Scientist: Which surface of the target does the binder cover?

Colleague: The target is a cold shock domain-containing protein from Actinomycetota, and the binder, a nanobody, covers several of its strands and nearby loops. These structures and binding effects are computed and would need testing in the lab.

Scientist: Here is the target: MITAPSKQRRGSVRSFNDASGLGVLESGDDTWPFHCTAIADGSRAIAVQSVVDFVLRAAHHGCWEATDIRSAG

And the starting nanobody, our first template: QVQLQESGGGLVQPGGSLRLSCAASGDILYIFAMGWYRQAPGHQRELVAVKQGSRFTKYTESVKGRFTISRDNARKMVYLQMNSLKPEDTAVYYCNAWGVVDLGGAEYLQDYWGQGTQVTVSS

Numbering runs sequentially along each chain, with no antibody scheme. In CDR1, binder F32 rests against target V24, T31, W32 and P33. Can I order F32D without risking binding?

Colleague: No, predicted binding drops sharply, and the candidate has no reliable placement. Burying a charge on that largely nonpolar patch is probably costly.

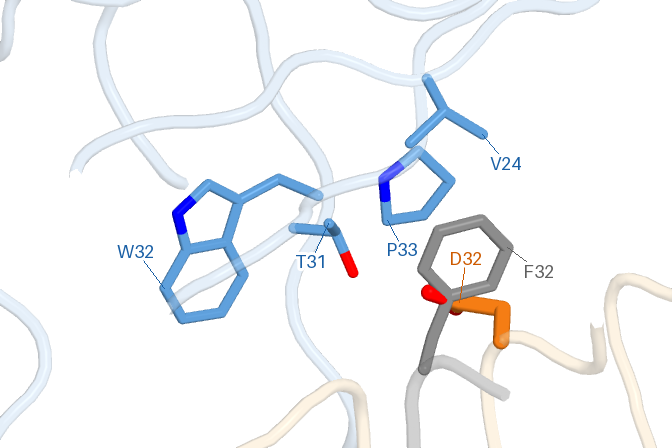
F32D beside target V24, T31, W32 and P33, with the old side chain gray, the new one orange and target residues blue. In every panel, a dashed line is a polar contact in that particular model; the text counts only contacts that most of the models share.

Scientist: How would you classify F32M with G53A? Besides F32's patch, this involves CDR2, where G53 grazes target D30.

Colleague: Strongly detrimental in the prediction, again without a trustworthy pose. Methionine may be a poor substitute for a flat ring, or alanine may strain the loop.

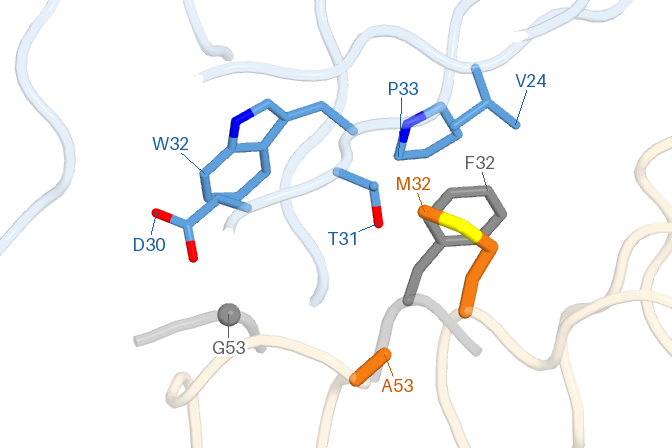
F32M and G53A with target V24, D30, T31, W32 and P33.

Scientist: In CDR3, W98 lies against target P33, H60 and C63. Is W98L expected to raise or reduce affinity?

Colleague: To reduce it greatly. No dependable pose emerges, perhaps because leucine cannot span what the broad indole ring covers.

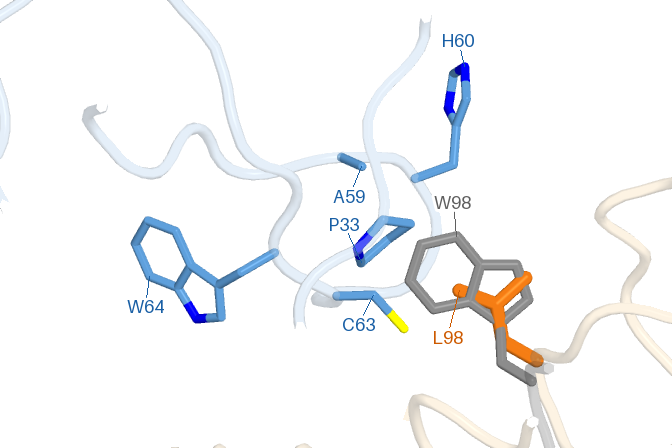
W98L with target P33, A59, H60, C63 and W64.

Scientist: Also in CDR3, V100 contacts target L22 and G105 brushes target N17. Will V100R with G105S engage the target more strongly?

Colleague: No, about as strongly, by prediction. R100 keeps the L22 contact and hydrogen-bonds to the target's G23 backbone, while S105 makes no lasting contact. The extra bond brings no evident net gain, so the template stays.

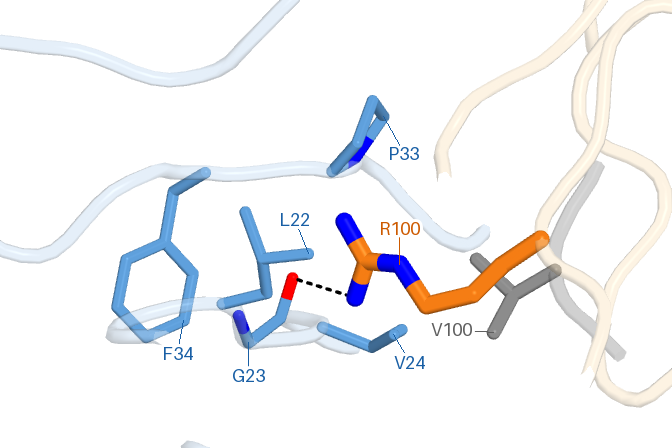
V100R with target L22, G23, V24, P33 and F34.

Scientist: Y108 in CDR3 only skims target L22. Is Y108W safe to order?

Colleague: Yes, predicted binding improves, and this becomes the template. W108 packs against target L22 and H35, plausibly because its larger ring reaches farther. Binder Y30 also gains a hydrogen bond to target S15, while binder L103 contacts S15 and bonds through its backbone to target S20.

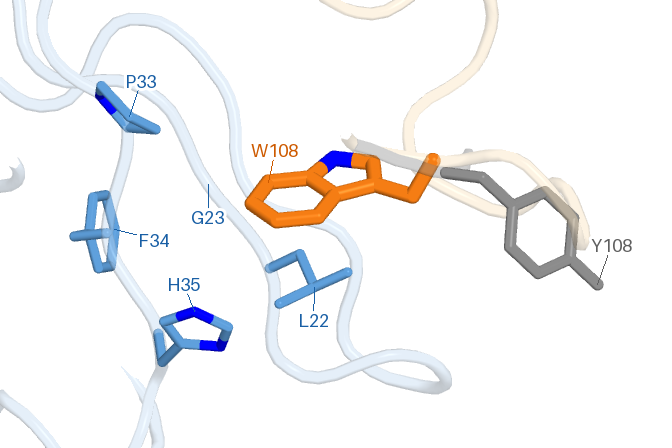
Y108W with target L22, G23, P33, F34 and H35.

Scientist: I31 in CDR1 has no consistent target contact. Is I31Y enhancing, neutral or detrimental?

Colleague: Very detrimental, as modelled. Y31 makes no consistent contact either, and binder R55 now sits near the like-charged target R9. The contacts hardly explain so large a loss; the loop's shape may be disturbed.

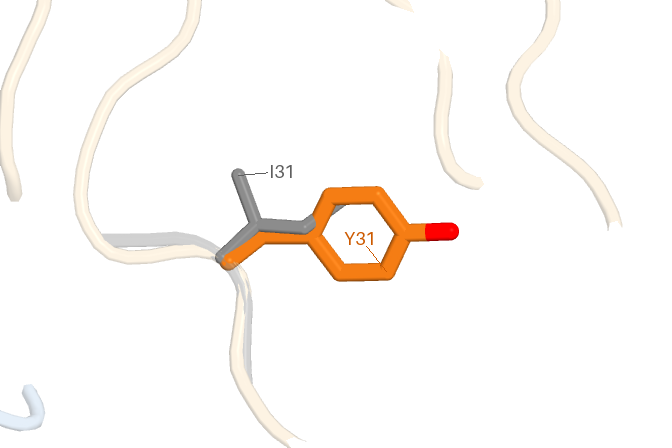
I31Y, with no target residue close enough to draw.

Scientist: Binder S54 hydrogen-bonds to target D30, and binder D111 both bonds to and packs against target H60. What is expected of S54L with D111N?

Colleague: Reduced affinity. L54 touches target D29 and bonds to D30 through its backbone, while N111 keeps only the hydrogen bond to H60. Binder L103 loses its S15 and S20 contacts, and W108 its packing on L22. Leucine probably suits that acidic spot poorly, but either edit could be responsible.

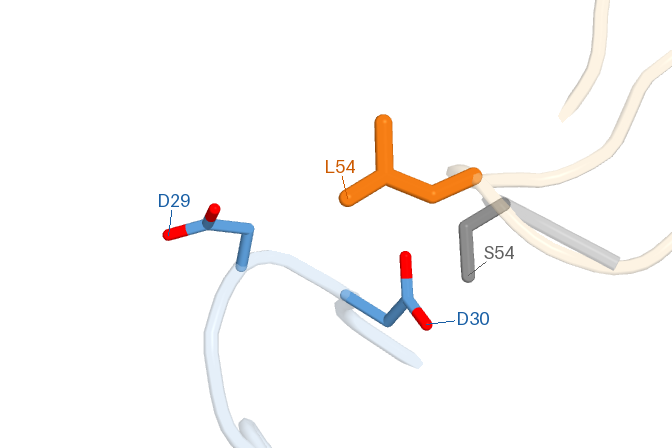
S54L with target D29 and D30.

Scientist: Neither R55 in CDR2 nor E107 in CDR3 holds a steady contact in the template. Will R55S with E107F strengthen binding?

Colleague: Yes, the prediction is stronger, and both edits join Y108W in the template. S55 hydrogen-bonds to target R9, replacing a potentially repulsive charge. F107 lies against target S15, N17 and L22, and its backbone bonds to N17 and S20. Binder G105 gains a backbone bond to N17, though the L103 contacts and W108's packing on L22 fade. Either edit, or both, could supply the gain.

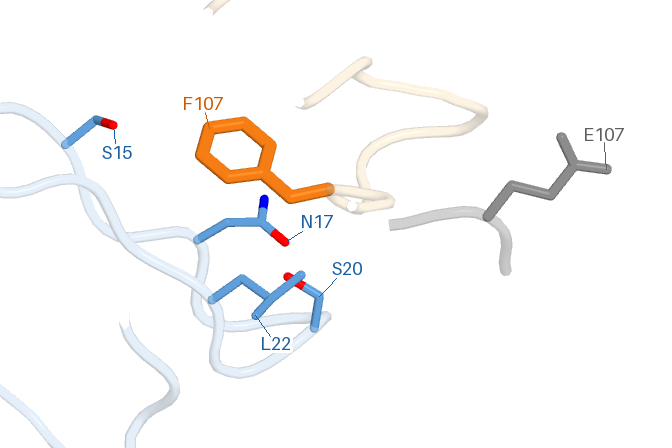
E107F with target S15, N17, S20 and L22, the old binder overlaid on the new pose.

Scientist: Binder W108 now just grazes target L22. Can I order W108M without losing binding?

Colleague: Yes, predicted binding holds steady. M108 grazes L22 too, suggesting this position matters less with F107 in place. The template keeps W108.

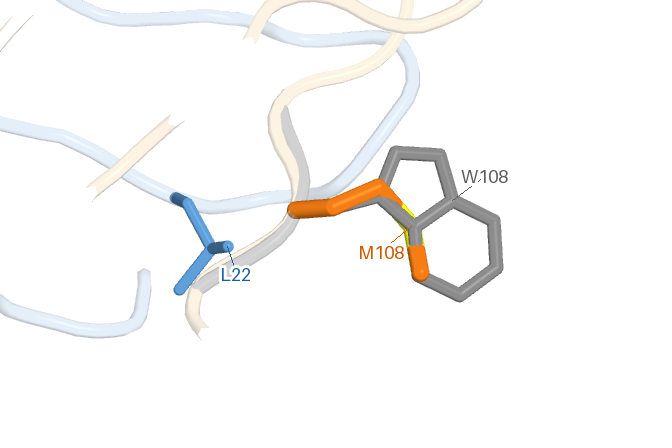
W108M with target L22.

Scientist: How would you classify F107Y, given that binder F107 covers target S15, N17 and L22?

Colleague: Neutral in the prediction, so F107 stays. Tyrosine preserves the packing and backbone bonds and adds a hydrogen bond to S15, which may only repay the cost of taking its hydroxyl out of water.

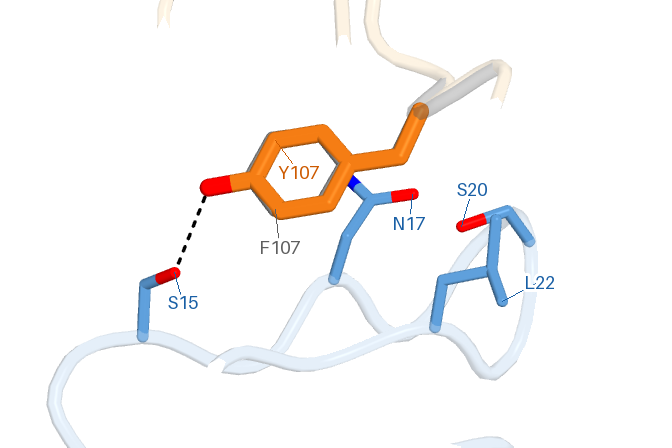
F107Y with target S15, N17, S20 and L22.

Scientist: Binder G53 lightly touches target D30. Is G53R expected to enhance or reduce affinity?

Colleague: To reduce it. R53 bonds to the target's D29 backbone and contacts D30 and T31, but binder S55 loses target R9 and binder W98 loses target W64. The bulk may displace neighbors. Both candidates replacing this glycine fare worse, hinting at little room.

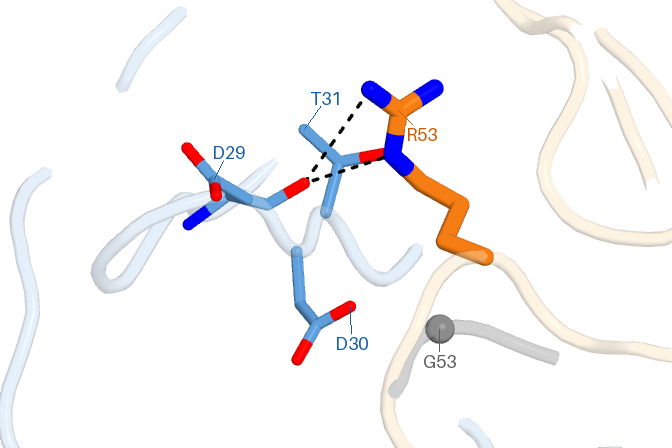
G53R with target D29, D30 and T31.

Scientist: In CDR2, F56 sits against target W32, L56 and W64, while binder F107 covers target S15, N17 and L22. Will F56V with F107Q bind more strongly?

Colleague: No, much less strongly, by prediction. V56 loses L56, and Q107 keeps only its packing on N17. Binder V100 picks up L22, but the bonds from binder S55 and G105 disappear. Two rings go together, so the loss may be shared.

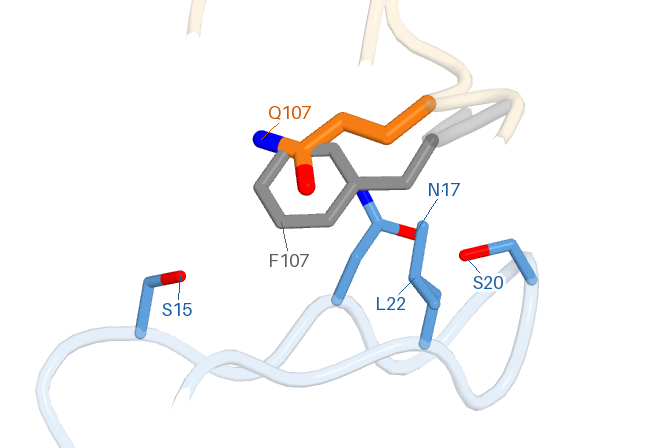
F107Q with target S15, N17, S20 and L22.

Scientist: Could I safely order F32Y with F56V? The binder's two old rings both touch target W32, along with their separate patches.

Colleague: No, predicted binding falls steeply. Y32 keeps all of F32's partners, whereas V56 retains only target W64. Binder V50, S55 and W98 lose target G62, R9 and A59, respectively. Valine appears in two poor candidates and may be too short, though the added hydroxyl could also hurt.

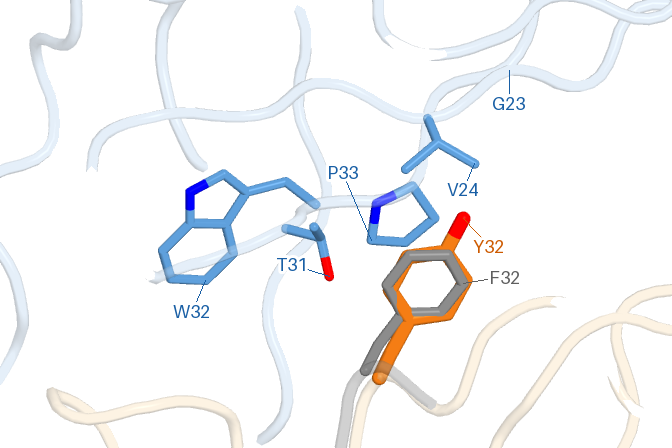
F32Y with target G23, V24, T31, W32 and P33.

Scientist: Binder G105 bonds through its backbone to target N17, which F107 also holds along with S15, S20 and L22. How would you classify G105R with F107L?

Colleague: Detrimental, as computed. R105 merely brushes S20 and L107 has no stable contact, although binder L103 reaches S20 and L22. Losing the ring, the glycine's flexibility or both probably unseats this stretch of CDR3.

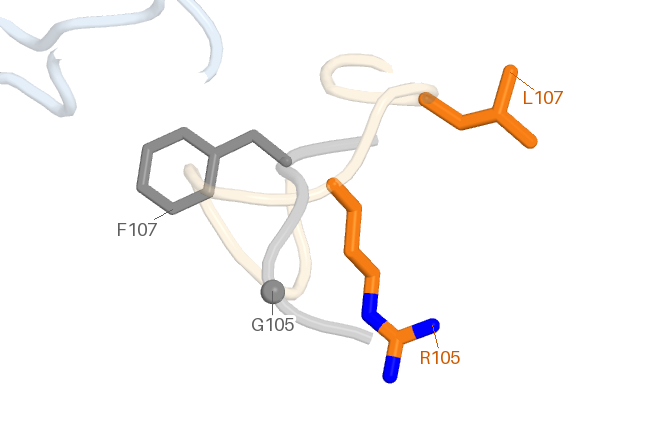
F107L and G105R, with the old binder overlaid on the new pose and no target residue close enough to draw.

Scientist: What is expected of F56M, where the binder's ring meets target W32, L56 and W64?

Colleague: Little change in affinity, so F56 stays. M56 keeps both tryptophans and trades L56 for target K7. A long nonpolar side chain seems sufficient here.

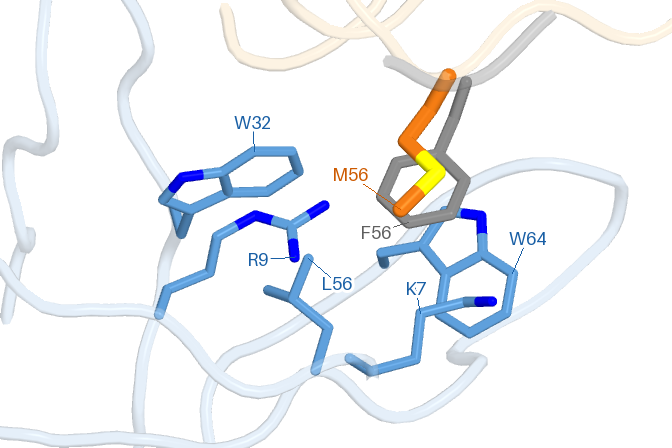
F56M with target K7, R9, W32, L56 and W64.

Scientist: Will F32T engage the target more strongly than the ring lying on target V24, T31, W32 and P33?

Colleague: No, predicted binding is far weaker. T32 bonds to the T31 backbone but packs only against P33. Binder Y30 gains packing on target S15, while binder V50, S55 and W98 lose target G62, R9 and W64. One hydrogen bond apparently cannot replace the ring's coverage.

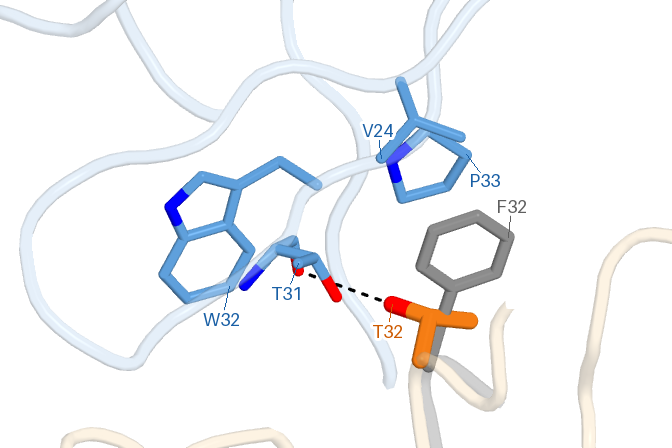
F32T with target V24, T31, W32 and P33.

Scientist: Which design comes out best overall?

Colleague: The template carrying R55S, E107F and Y108W. It has a confidently modelled interface and is predicted to bind far better than the start: QVQLQESGGGLVQPGGSLRLSCAASGDILYIFAMGWYRQAPGHQRELVAVKQGSSFTKYTESVKGRFTISRDNARKMVYLQMNSLKPEDTAVYYCNAWGVVDLGGAFWLQDYWGQGTQVTVSS

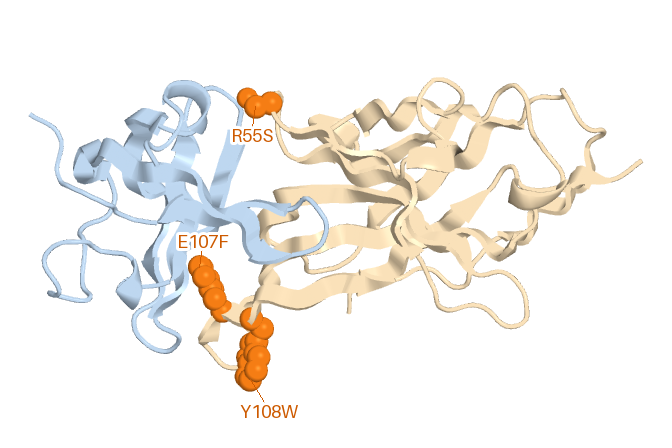
The final complex, with the target pale blue, the binder pale orange and side chains that differ from the start as orange spheres.

Scientist: So what does this target want from a binder?

Colleague: The predictions favor broad nonpolar side chains across its strands. Binder F32 covers target V24 and T31 through P33, and binder W98 spans target P33, A59, H60, C63 and W64. Binder position 56 takes phenylalanine or methionine against target W32 and W64, and position 107 takes phenylalanine or tyrosine over target S15, N17 and L22.

Around these, the favored design keeps polar partners: binder Y30 for target S15, Q52 for the W64 backbone, S54 for D30, S55 for R9 and D111 for H60. The predictions argue against charge or small side chains at binder position 32, shrinking W98, and adding bulk at I31 or G53. They also discourage valine at 56 and dropping the ring at 107, although those edits appear only in pairs.